A binder for this site on chorismate mutase from Chloroflexota must cover an exposed, largely hydrophobic β-sheet surface while accommodating the charged side chains and backbone polar groups around it. The candidate is a 65-residue minibinder, altered by replacements that are each made on the best design so far, the incumbent. All structures and outcomes here come from computational prediction, and real binding may differ.

Target sequence: MSNTPTNYILGIRGATTATENTSAAILDATEELLKSIVDANEINLNEIAAVFLTATTDLNAAFPATAARVRLSWENIALMDGPHMDVPGSQPRCIRALILVNSSKNSTNVENIYLHEAKNLKTQAEDITDKT

Starting binder sequence: SDEDRNYIVILSAEIKKDEKGEKYLELIFTVKRNGEITEYILKMEYDEEVESFFKALKENKFYNQ

Modelled complex:
Amino acid sequence: MSNTPTNYILGIRGATTATENTSAAILDATEELLKSIVDANEINLNEIAAVFLTATTDLNAAFPATAARVRLSWENIALMDGPHMDVPGSQPRCIRALILVNSSKNSTNVENIYLHEAKNLKTQAEDITDKT
Amino acid sequence: SDEDRNYIVILSAEIKKDEKGEKYLELIFTVKRNGEITEYILKMEYDEEVESFFKALKENKFYNQ
């Protein structure tokens, strides 16, 4: 009898910015972000269940997922693109990733990756989760 | 063939409370890969950034690539 959901899925997050609204800049930024997440967390690609990518509405020249498929050759990984929630005053030209990884063990050492101008997003997350 | 493409179907995306009353995020989705469908359940600690992903998913704003 094997009716359990697959193993506890681990969600690893990250964000970065593209220098401008061009296909090259969007794909460069996305490739860098995804590689940084995979490297920092030592992810084996066969452990990835799904990847969700968003871009702010000022980035419409390419789908970020194209970087995963074409630049990184992630052909067997399920990918979805979506719009980022448009909050006034939020970081423009922002690309965010949520990588869902199969794990047989809960990990407390997840490293979420914030690059370039998106480093402010890490500060905002710390403010939400910690009141010293 | 395009009919054999991998794709994701979102079944639910909700904010729930655990036994201690702490909020967490739950995503249930299927992935079709090489004709085989696997169901996944993600449970994550509540986080505003992840909540933004969940809201976009609930509004069907994501596209399979």

In the starting model, binder I8, F53 and F62 gather around target F52, binder D47 and E49 pair with target R13, and the binder's tail runs along target L79 to D81. Replacements always refer to binder positions.

The first round combines I8M and D47Q, and the predicted effect is negative. In the first strand, methionine covers the same target residues as isoleucine: A50, F52, A78 and M80. At loop position 47, a salt bridge to target R13 becomes a neutral hydrogen bond. The lost charge pairing is a plausible cost, although the two replacements cannot be separated.

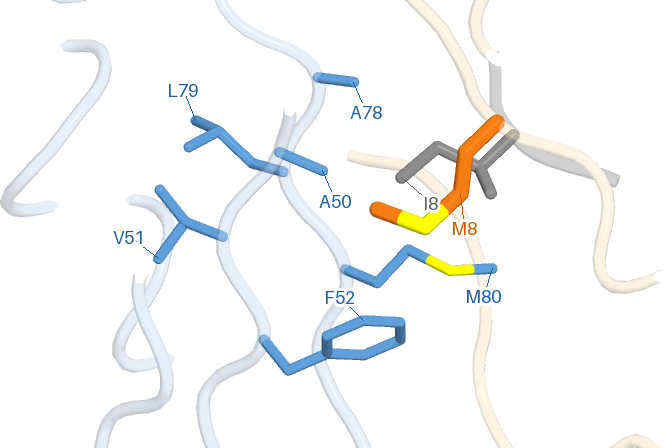
I8M beside target A50, F52, A78 and M80, with the old side chain gray, the new one orange and target residues blue. Throughout, dashed lines are the polar contacts of just the one model drawn; only those that persist from model to model count as bonds in the text.

Y40E, in the third strand, gives a poorer predicted binder. Tyrosine lies against target I9, A49 and N102, whereas the glutamate variant cannot be placed with confidence. A charged carboxylate is probably a poor substitute for a ring on this partly nonpolar patch.

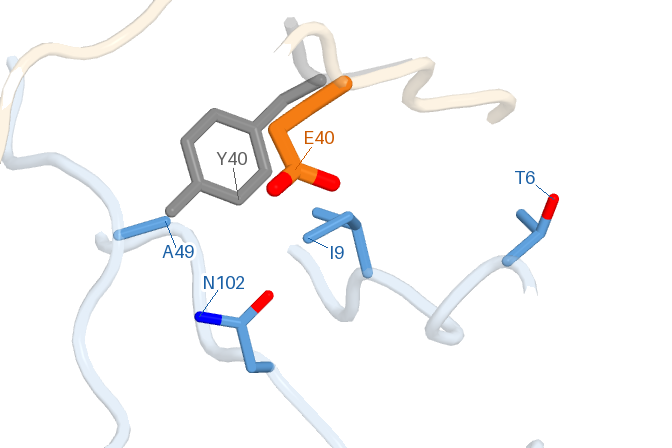
Y40E with target T6, I9, A49 and N102.

The pair V31Y and E39T is disfavored by the calculation. In the second strand, valine only grazes target A49 and A78; tyrosine rests on A49 and hydrogen-bonds to the target's I48 backbone. However, binder Y40 loses its own contact with A49, suggesting that the rings compete for space. Threonine 39 gives up a marginal contact with target T6.

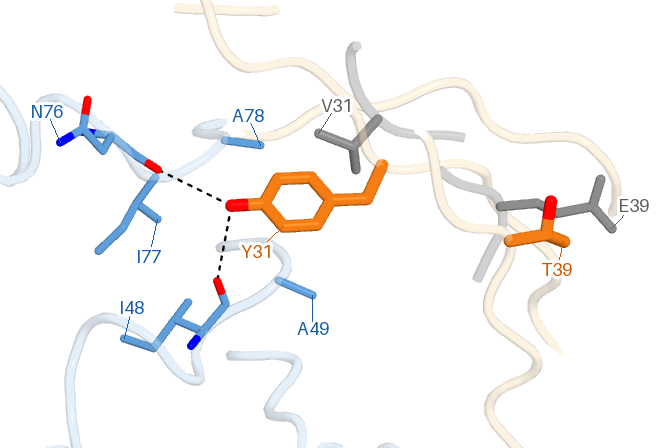
V31Y and E39T, shown with target I48, A49 and N76 to A78.

R33I with D47W has a negative predicted effect. The original residues supply a hydrogen bond to the target's N76 backbone and the salt bridge to target R13. Neither hydrophobic side chain can reproduce those interactions, and the variant's position on the target is uncertain.

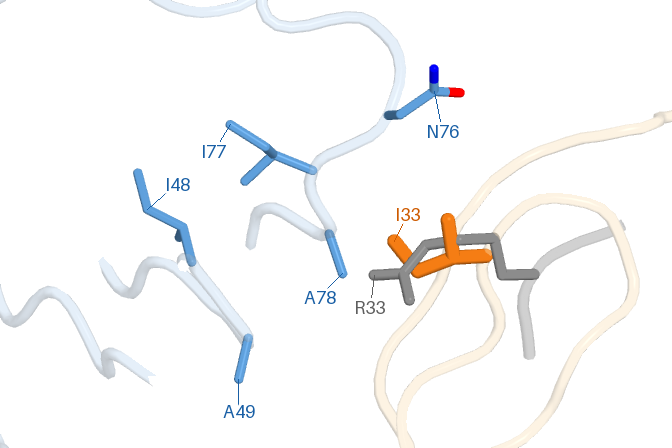
R33I near target I48, A49 and N76 to A78.

The calculation disfavors D47Y together with K61V. Tyrosine leans on target R13 without offering a countercharge, and valine in the tail loop loses the lysine's contact with target P83. The salt bridge from binder E49 to target R96 also disappears, so weakened electrostatics may contribute.

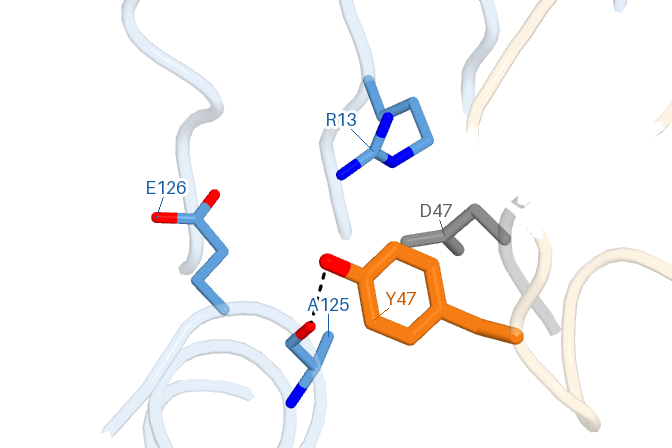
D47Y with target R13, A125 and E126.

N64Y yields a much better predicted binder and becomes the incumbent. Asparagine in the tail touches target M80, while tyrosine spans both M80 and A78. The ring plausibly buries more of this nonpolar strand surface than a small amide can. Contacts also shift elsewhere: binder V31 settles on target A49 and binder R33 reaches the target's N46 backbone, while binder I10 and F53 leave target F52 and T54, respectively.

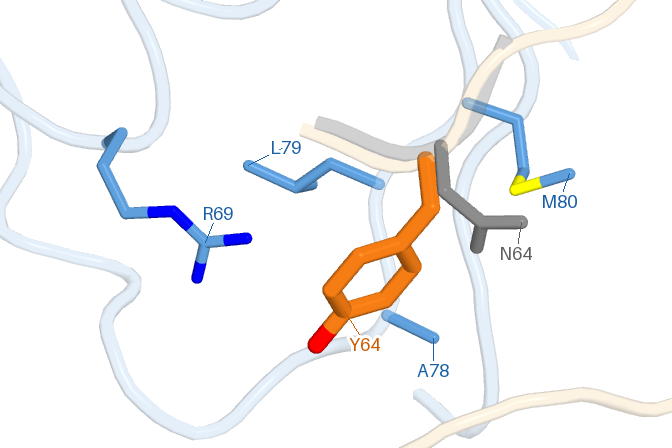
N64Y with target R69, A78, L79 and M80.

For E39W with F62M, the predicted effect is strongly negative. Phenylalanine 62, in the tail loop, contacts target F52, T54 and M80 to G82; methionine keeps the latter stretch but loses F52 and T54. Tryptophan 39 makes a backbone hydrogen bond to target N7, while binder L42 and M44 lose target L100 and L98. Thinner hydrophobic packing is a likely cause, though either replacement could be responsible.

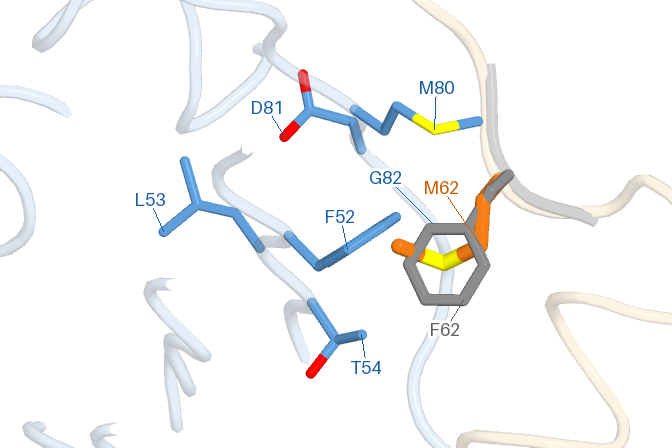
F62M among target F52 to T54 and M80 to G82.

K43Q with Y63I is favored by the calculation, and both are carried forward with N64Y. Glutamine in the third strand lies against target Y8, as lysine did. Isoleucine in the tail retains the backbone-to-backbone hydrogen bond with target D81. These unchanged contacts do not explain the gain, and neither replacement can be credited alone.

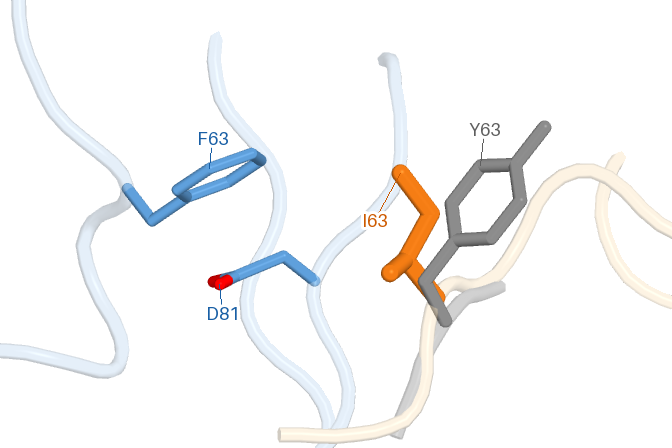
Y63I beside target F63 and D81.

With F53V, the design is a poorer predicted binder. From the binder's helix, phenylalanine reaches target F52 and L98, but valine reaches only F52 and presumably leaves the hydrophobic center underfilled. Binder E49 also loses its salt bridge to target R13, and binder S52 its hydrogen bond to target H84.

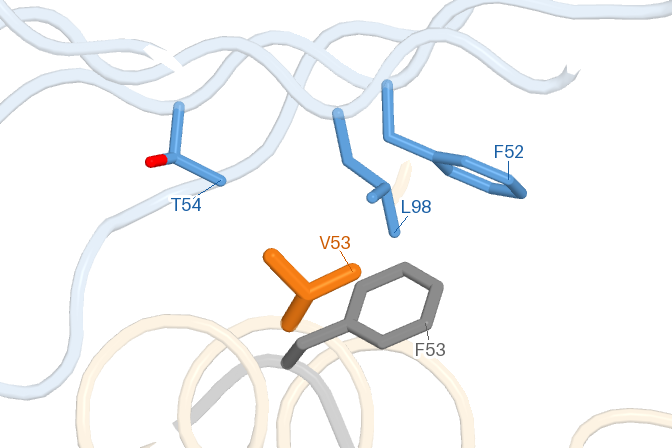
F53V with target F52, T54 and L98.

F62W is strongly disfavored by the calculation. Tryptophan keeps all the phenylalanine's partners and adds target L53, although the bond from binder S52 to target H84 is lost. Broader contact need not mean better fit: this position appears matched to the size and shape of phenylalanine, a reading consistent with the methionine variant.

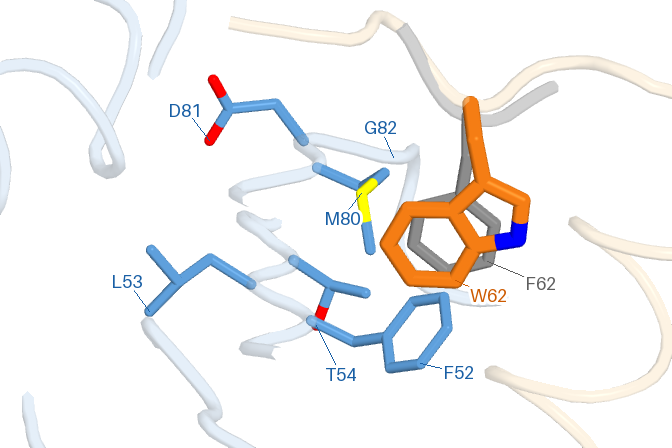
F62W among target F52 to T54 and M80 to G82.

Combining R33K and E39K makes a much poorer predicted binder. In the incumbent, arginine in the second strand hydrogen-bonds to the backbones of target N46, I48 and N76. Lysine preserves the charge but retains only N76, probably because it lacks the broad guanidinium group. Position 39 keeps its backbone bond to target N7, yet its charge reversal may also matter.

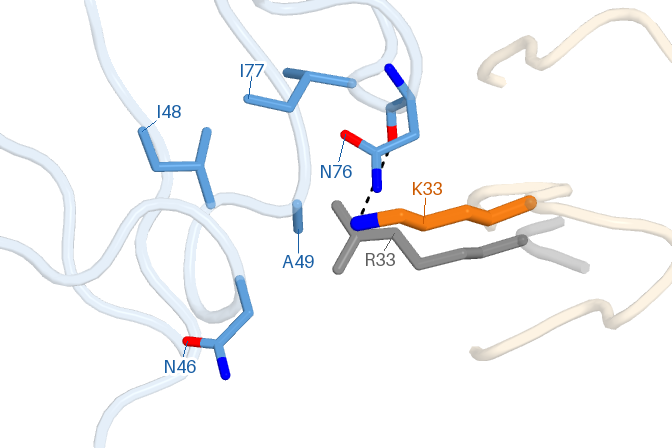
R33K with target N46, I48, A49, N76 and I77.

The predicted effect of I63F is negative. The backbone bond to target D81 persists, while binder S52 loses its bond to target H84. Local contacts offer little explanation, though a β-branched residue may support this extended stretch better than an aromatic one, which would also fit the earlier result with Y63I.

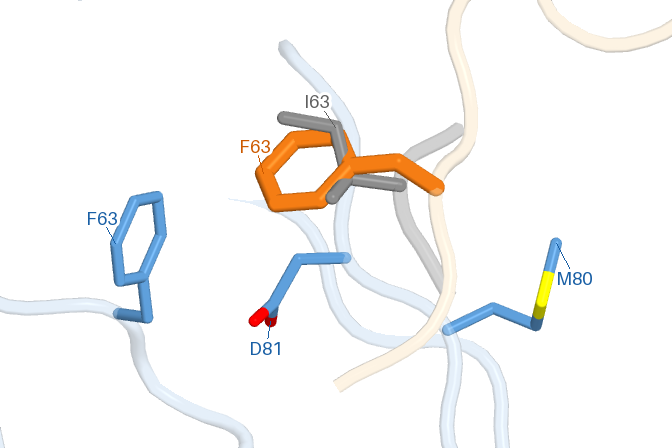
Binder I63F beside target F63, M80 and D81.

M44G with F62E has a strongly negative predicted effect, and no reliable placement emerges. Glycine removes the third-strand side chain that lay on target R13 and L98. Glutamate puts a negative charge where a ring met target F52 and M80, close to the acidic D81. Either change could plausibly undermine the interface.

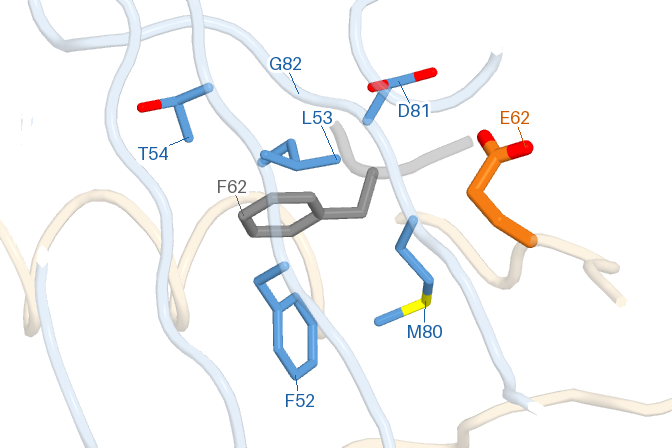
F62E, with the variant laid onto the earlier design's pose, among target F52 to T54 and M80 to G82.

The calculation strongly disfavors E39K paired with A56S. Lysine loses the backbone bond to target N7 and merely brushes target P5 and N7. In the helix, serine turns alanine's faint contact with target P83 into a hydrogen bond to its backbone, while binder S52 loses target H84.

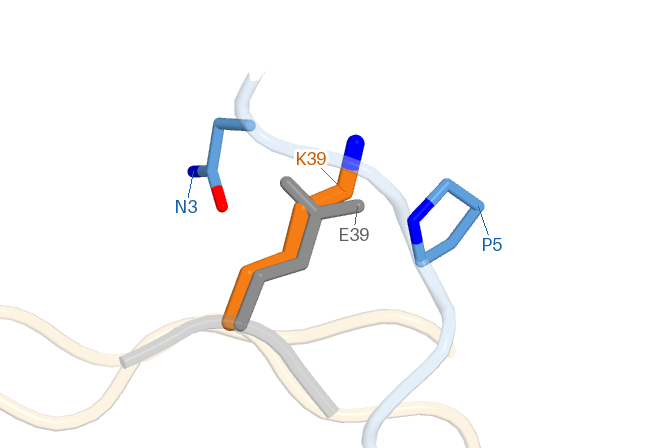
E39K near target N3 and P5.

A56S alone gives a poorer predicted binder. The hydrogen bond to the target's P83 backbone forms again, but may not repay the cost of desolvating a hydroxyl or giving up helix-favoring alanine. The setback is smaller than in the preceding round, which suggests that E39K carries a penalty of its own.

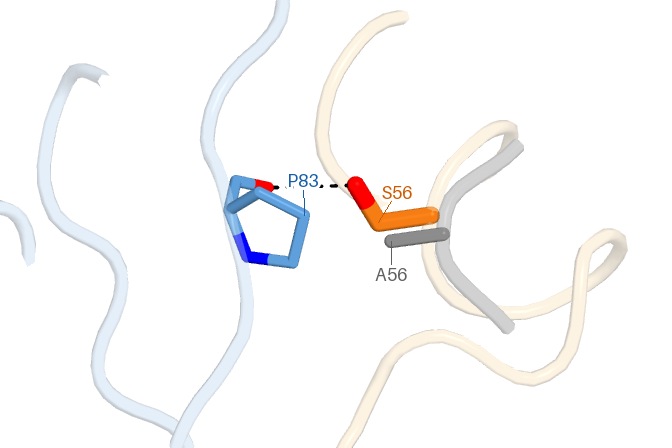
A56S beside target P83.

A56S with Y64N is strongly disfavored by the calculation. Serine now only skims target P83 and M85. Asparagine still touches target M80, as tyrosine does in the incumbent, but binder R33, E49 and S52 lose polar bonds to target N46, R13 and H84, respectively. The larger setback relative to A56S alone supports the value of tyrosine 64.

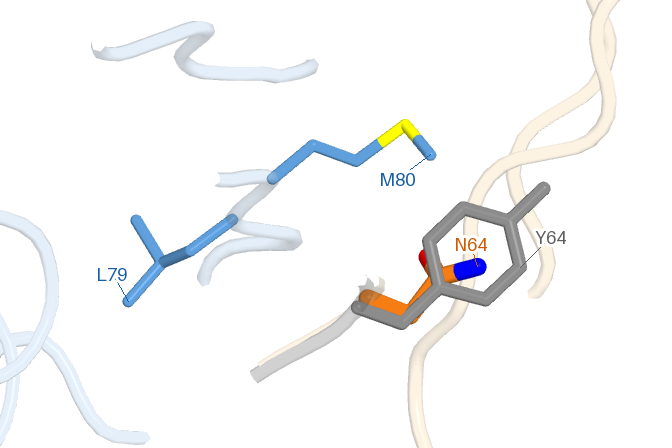
Y64N with target L79 and M80.

The best design overall carries K43Q, Y63I and N64Y. It is a much better predicted binder than the starting design, and its interface is modelled with confidence.

Final binder sequence: SDEDRNYIVILSAEIKKDEKGEKYLELIFTVKRNGEITEYILQMEYDEEVESFFKALKENKFIYQ

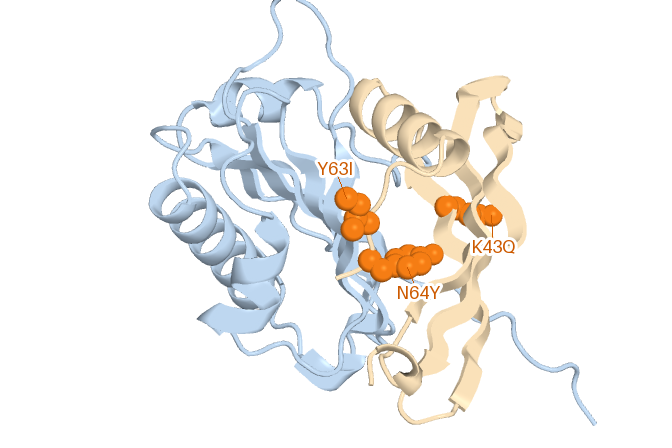
The final complex, with the target pale blue, the binder pale orange and side chains that differ from the start as orange spheres.

For this target, the predictions favor a closely fitted aromatic center: phenylalanine at binder position 53 against target F52 and L98, phenylalanine at 62 between target F52 and M80, and tyrosine at 64 over target M80. Binder Y40 and M44 extend the cover toward target I9 and L98. At the rim, the evidence, mostly from paired replacements, favors arginine at 33 for the target's backbone carbonyls and an acid at 47 which, with binder E49, faces target R13. Backbone pairing holds binder 41 to target N7 and I9, and the tail to target L79 and D81, with isoleucine preferred over phenylalanine at binder 63. The predictions argue against shrinking 53, resizing 62, placing acids at 40 or 62, and introducing lysine at 39 or serine at 56, even where a replacement adds a contact.